Scientist: The surface this binder covers runs across several strands and neighbouring loops of a DUF3224 domain-containing protein from Aeromicrobium.

The target sequence, possibly one domain of that protein, is: MSTETTGRFMPTGWDESVIEDIDGEGETKNGTYYPSRGVTTAKVTFQYTGDIEGTGATTYLFAYRDSKAGHADIVGYERFTGTIGGRAGSCVFRHTGSYEDGAVSDHVEVLPGLGTDELTDLAGSADVSMAGPPPEGGYEFTLTS

The starting 63-residue minibinder is: MTKEELIEARIARVEAVEDKYGMPHSVLDYVFGLVRKGTMTDEEFEAMMKQLEAIAKMWAAAQ

In silico complex, binder last:
């Protein structure tokens, strides 16, 4: 039997910086430089509410094929700390996704061996697809275990 | 107004929220992509802008 646990999330911090700038032709927006083609790293924090409640601390790598048009590959690791279905602890999510025409598709897996406390043996995955404006309270995250 | 002119005006509206609340551009890349498709009615766009203001206030409060 599978179990679904749902929360909502919103970013609460976003610090992105260039690692590789392929063409040297980028754009600075609100103090952050975005290569048109290149690799960036981002430290992003999240707040979760609902049946998944707590915080996430994520480090992403973004590989932009076109940062202005919104085309990139996404990989990352997130340490979640909080409660999932009433179980308290921490775990690590692996993110694998893409950003195409401003739409995000992200596959999330709970990594074995990296949990603590009541989440020590947590397993599961989620698929996040965002194609419209975020709903009130944030984007939906449903973990299937 | 041409489709291009409408899209540019809407991008400017979203950028103004970004600037007002000090949001990193990547936070709203999803919104910019949707606007660039050029498929929203005026009603849909204004509804989105209300949601965006609420999200931007939450962002600012978290800083």
């Amino acid at each position: 039997m599978s179990t679904e646990t749902t929360g909502r999330f919103m970013p609460t911090g976003w610090d992105e910086s260039v690692i590789e700038d392929i063409d040297g032709e980028g754009e600075t927006k609100n103090g952050t430089y975005y290569p048109s083609r290149g690799v960036t790293t981002a430290k992003v924090t999240f707040q979760y509410t609902g049946d998944i409640e707590g915080t996430g601390a994520t480090t992403y790598l973004f590989a932009y094929r076109d940062s202005k048009a919104g085309h990139a590959d996404i990989v990352g690791y997130e340490r979640f700390t909080g409660t999932i279905g009433g179980r308290a602890g921490s775990c690590v999510f692996r993110h694998t996704g893409s950003y195409e025409d401003g739409a995000v598709s992200d596959h999330v897996e709970v990594l074995p061996g990296l949990g603590t406390d009541e989440l020590t043996d947590l397993a599961g995955s989620a698929d996040v697809s965002m194609a419209g404006p975020p709903p009130e309270g944030g984007y939906e995250f449903t973990l299937t275990s | 107004m041409t489709k291009e002119e409408l899209i540019e005006a809407r991008i400017a509206r979203v950028e103004a929220v970004e600037d007002k609340y000090g949001m990193p551009h990547s936070v709203l890349d999803y919104v910019f992509g949707l606007v660039r498709k050029g498929t929203m009615t005026d009603e849909e766009f204004e509804a989105m802008m209300k949601q965006l203001e609420a999200i931007a206030k939450m962002w600012a409060a978290a800083q």

Colleague: All the structures and effects on binding are a model's predictions, not measured results.

Scientist: In the first round, is the binder mutation Met48Tyr a gain or a loss?

Colleague: Neither, by prediction. In helix 3, methionine and tyrosine both rest against target Pro133, so the ring seems to add little. The starting design remains the current lead.

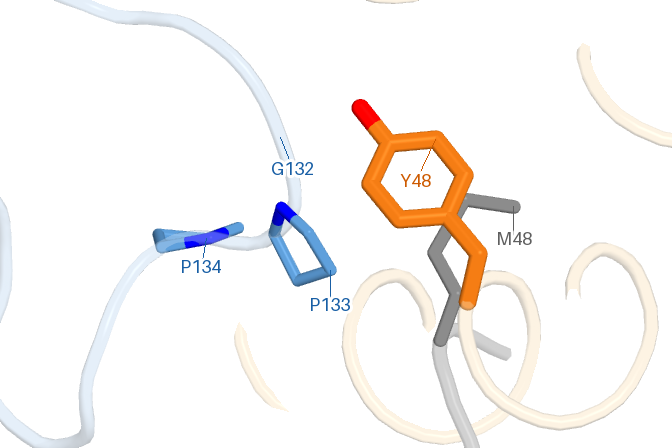
Met48Tyr beside target Pro133, with the old side chain gray, the new one orange and target residues blue. Each close-up shows one of several predicted models, with close polar atoms joined by dashes; the text follows the consensus of the predictions, so the two can differ.

Scientist: True or false: Asp29Tyr and the current lead bind about equally?

Colleague: False; the variant is predicted to bind better. In helix 2, aspartate contacts target Tyr99. Tyrosine hydrogen-bonds to target Tyr64 and lies against Tyr64, Gly70, Tyr99 and Gly102. This aromatic patch probably suits a ring better than a short, charged side chain. Asp29Tyr is carried forward.

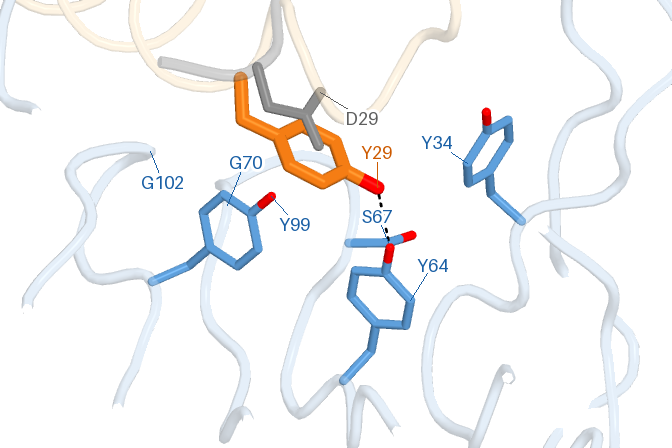
Asp29Tyr among target Tyr64, Gly70, Tyr99 and Gly102.

Scientist: Would skipping Glu15Val+Leu34Tyr mean missing a better binder?

Colleague: No, predicted binding declines. Valine in helix 1 gives up glutamate's salt bridge to target Lys29, though binder Asp19 forms one instead. In helix 2, leucine only grazes the target, whereas tyrosine meets its Gly132 and Pro133. Binder Tyr29 also loses its hydrogen bond to target Tyr64. Neither mutation can be blamed alone.

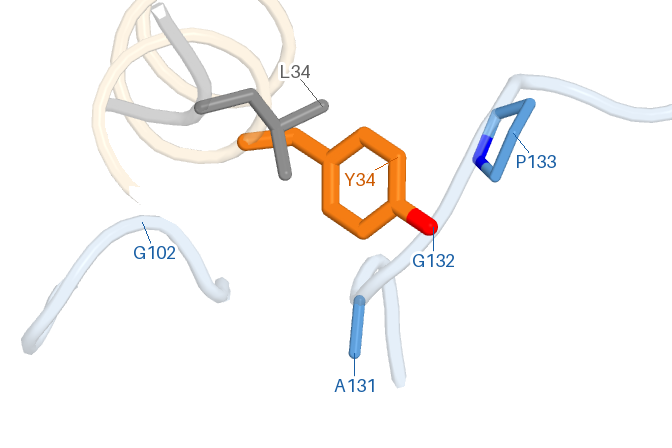
Leu34Tyr near target Ala131, Gly132 and Pro133.

Scientist: Does His25Tyr+Trp59Asp help or hurt?

Colleague: It hurts badly in the prediction. Binder His25 in helix 2 sits against target Lys29 and Tyr34, while Trp59 in helix 3 covers target Thr12, Gly13 and Trp14. The variant cannot be placed reliably. Trading a broad ring for a small charged group is plausibly costly, but either mutation could be responsible.

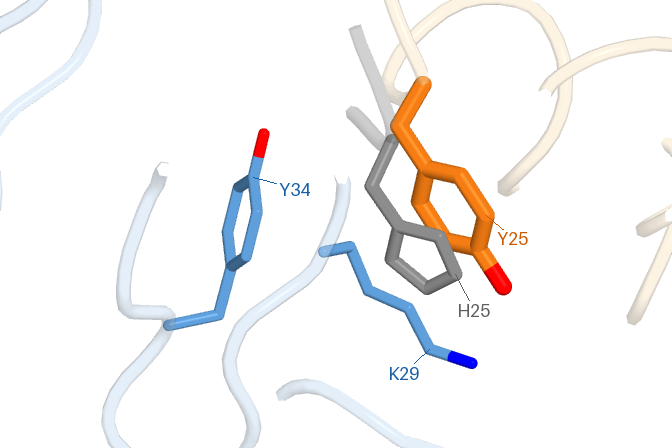
His25Tyr near target Lys29 and Tyr34, with the variant laid onto the earlier design's pose.

Scientist: Is Asp19Leu+Gln63Val a gain or a loss?

Colleague: A predicted loss. Binder Asp19 in helix 1 just brushes target Asn30, and the terminal Gln63 hydrogen-bonds to the backbone of target Thr12. Valine's side chain cannot make that bond, but with paired mutations and an uncertain pose, the cause stays open.

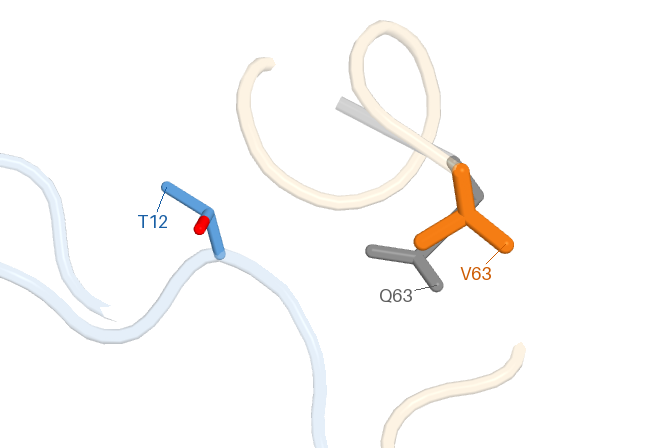
Gln63Val beside target Thr12.

Scientist: Suppose I claim that Arg36His binds about as well as the current lead.

Colleague: False; it is expected to bind worse. From helix 2, arginine hydrogen-bonds to the backbone of target Lys68. The shorter histidine may not reach, though its placement is uncertain.

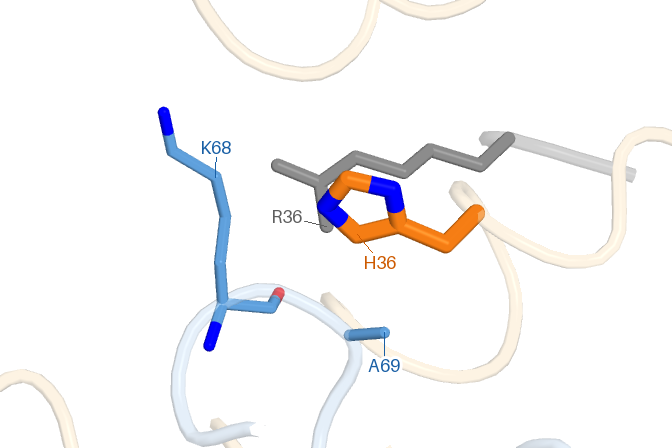
Arg36His near target Lys68 and Ala69.

Scientist: If I leave out Tyr30Ile, do I miss a better binder?

Colleague: No, modelled binding is about the same. Tyrosine in helix 2 touches target Gly132 and Pro133 and shares a backbone hydrogen bond with Gly102. Isoleucine instead meets target Val104, Met130, Ala131, Gly132 and Tyr139, while binder Glu18 and Ser26 lose hydrogen bonds. The changes may cancel, and the current lead stands.

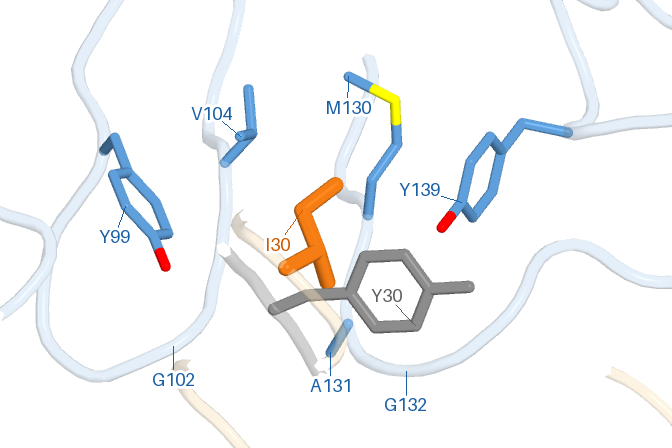
Tyr30Ile among target Val104, Met130, Gly132 and Tyr139.

Scientist: Does Arg36Gln help or hurt?

Colleague: It hurts predicted binding. Glutamine can donate hydrogen bonds, but in this design it may not replace arginine's bond to the target Lys68 backbone. There is no dependable pose to check.

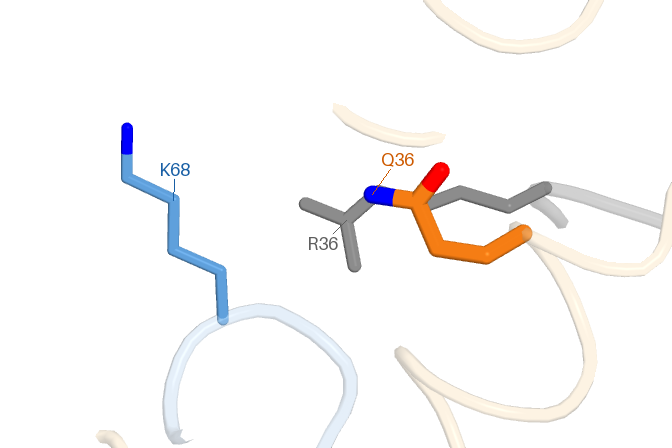
Arg36Gln beside target Lys68.

Scientist: And Arg36Ile, gain or loss?

Colleague: A computed loss. Isoleucine's side chain cannot hydrogen-bond to target Lys68, and the pose is again unresolved. This particular lead seems to rely on arginine's contact.

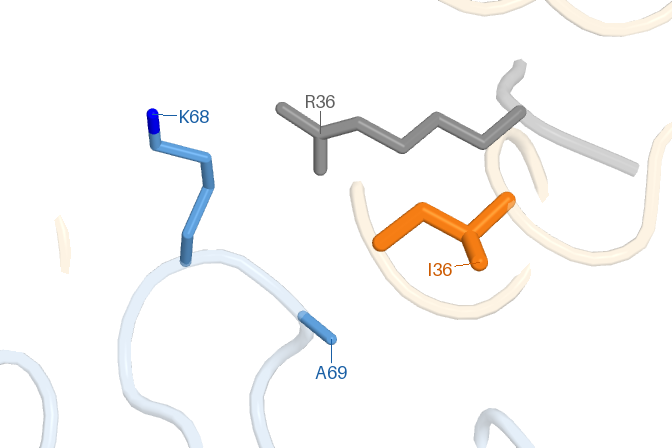
Arg36Ile near target Lys68 and Ala69.

Scientist: True or false: Pro24Lys leaves binding about unchanged?

Colleague: False; predicted binding weakens. In the loop before helix 2, both residues lean on target Trp14, but binder Glu18, Ser26 and Tyr29 lose hydrogen bonds. Proline's rigidity may help position the helix.

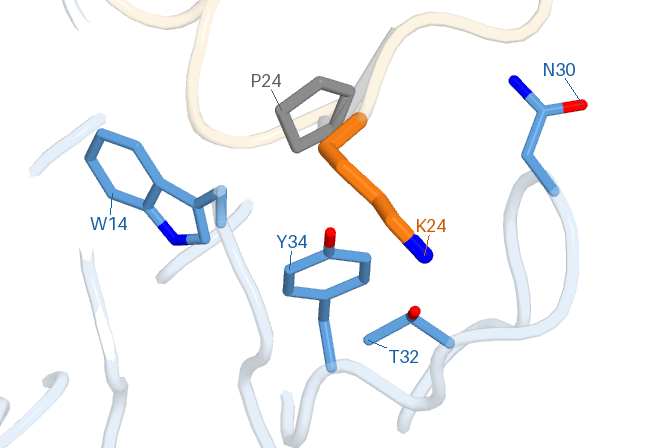
Pro24Lys near target Trp14, Asn30 and Tyr34.

Scientist: Would skipping Val27Met+Tyr30Gly mean missing a better binder?

Colleague: Yes, it is predicted to bind far better. In helix 2, methionine keeps valine's contact with target Trp14 and also reaches Pro11. Glycine makes a backbone hydrogen bond with target Gly132, where tyrosine made one with Gly102, and binder Val31 now settles onto target Gly132 and Pro133. Removing the ring may let that loop nestle against the helix, though the credit cannot be divided. Both mutations join the current lead.

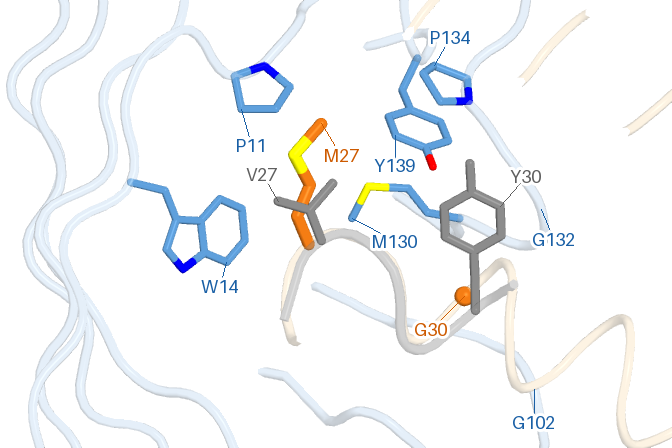
Val27Met+Tyr30Gly with target Pro11, Trp14, Gly102 and Gly132.

Scientist: Does Gly30Val+Val31Gln help or hurt?

Colleague: It hurts, as modelled. Glycine's bond to target Gly132 goes, as does Val31's packing against target Gly132 and Pro133, and both new residues only skim the surface. Added bulk at binder position 30, polarity at 31, or both may spoil the fit.

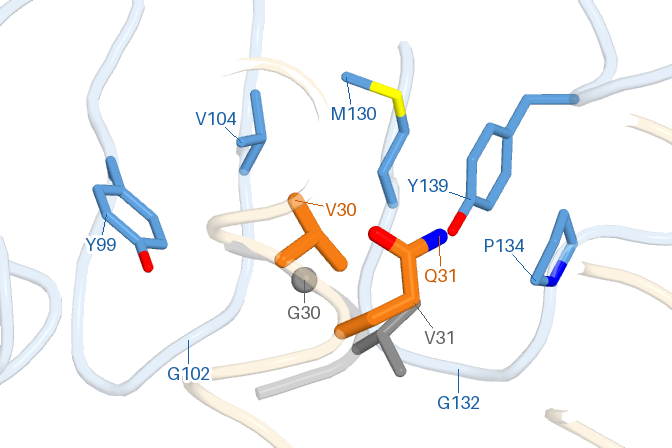
Gly30Val+Val31Gln near target Met130, Gly132, Pro134 and Tyr139.

Scientist: Is Pro24Leu a gain or a loss?

Colleague: A predicted loss. Leucine retains the contact with target Trp14, but binder Met27 and Trp59 both lose touch with target Pro11. Since charged and hydrophobic replacements each fall short, proline's backbone constraint is probably what matters.

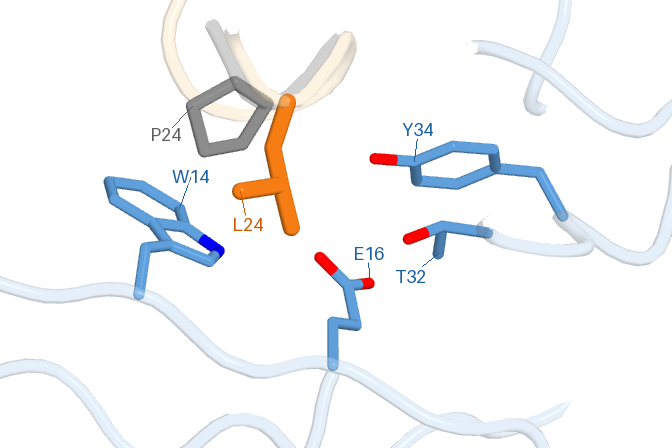
Pro24Leu near target Trp14, Glu16 and Tyr34.

Scientist: My claim for this round is that Leu52Val and the current lead bind about equally.

Colleague: False; computed binding is worse. Leucine in helix 3 presses on target Pro133, which the shorter valine scarcely reaches. Binder Gln51 also loses hydrogen bonds to the backbone of target Pro133 and Pro134, suggesting a looser hold on that loop.

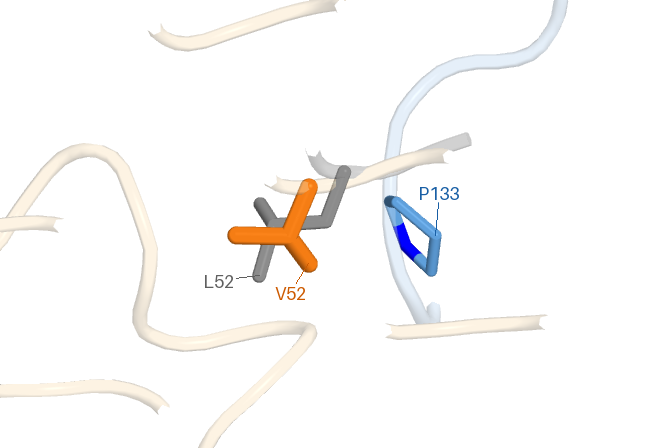
Leu52Val beside target Pro133.

Scientist: If I leave out Ile55Trp, do I miss a better binder?

Colleague: Yes, it is expected to bind better. Isoleucine in helix 3 touches target Met10 and Pro134; tryptophan adds Pro11 and Pro133. Aromatic rings stack well on prolines, which may explain the gain. Elsewhere, binder Asp19 gains a salt bridge to target Lys29, while binder Gly30 loses its backbone bond. Ile55Trp is carried forward.

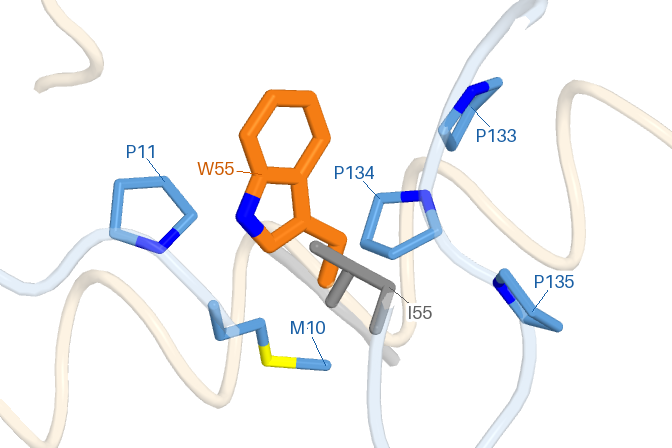
Ile55Trp among target Met10, Pro11, Pro133 and Pro134.

Scientist: On this lead, does Arg36Gln help or hurt?

Colleague: Neither, by prediction. Arginine now lies against target Lys68, close to its like charge, whereas glutamine hardly reaches it. Lost packing may balance relieved repulsion, so a mutation that was costly earlier is tolerated here. The current lead stays.

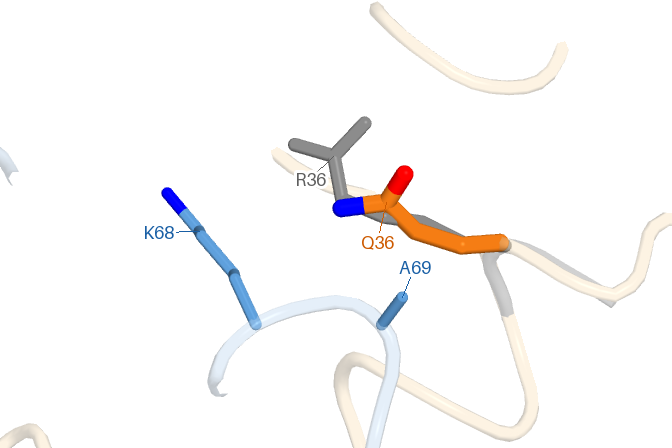
Arg36Gln near target Lys68 and Ala69.

Scientist: Which design is best overall?

Colleague: The one carrying Val27Met+Asp29Tyr+Tyr30Gly+Ile55Trp, predicted to bind far better than the start, with a confidently modelled interface.

Its sequence is: MTKEELIEARIARVEAVEDKYGMPHSMLYGVFGLVRKGTMTDEEFEAMMKQLEAWAKMWAAAQ

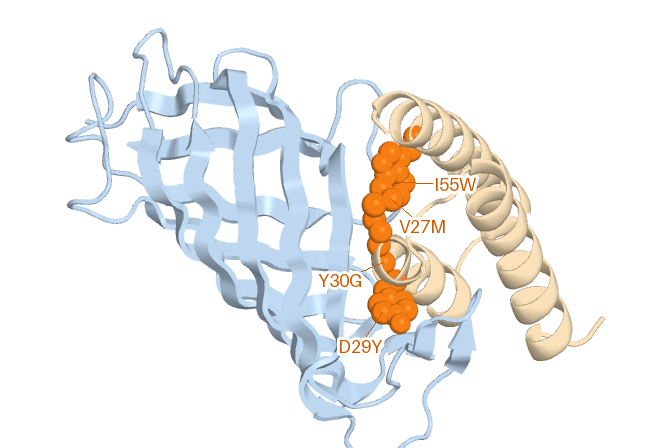
The final complex, with the target pale blue, the binder pale orange and side chains that differ from the start as orange spheres.

Scientist: What does this target want from a binder?

Colleague: The predictions favor close hydrophobic and aromatic packing from helices 2 and 3. In helix 2, that means tyrosine at 29 against target Tyr64, and a long nonpolar methionine at 27 over target Pro11 and Trp14, together with glycine at 30 and valine at 31 beside the target's Gly132 loop. In helix 3, it means a broad aromatic at 55 against the target's prolines and leucine's reach at 52.

They also favor keeping binder Pro24 and, on evidence from paired mutations only, His25, Trp59 and Gln63. They argue against loosening the loop at 24, shortening 52, or combining bulk at 30 with polarity at 31. Whether position 36 needs arginine depends on the rest of the interface.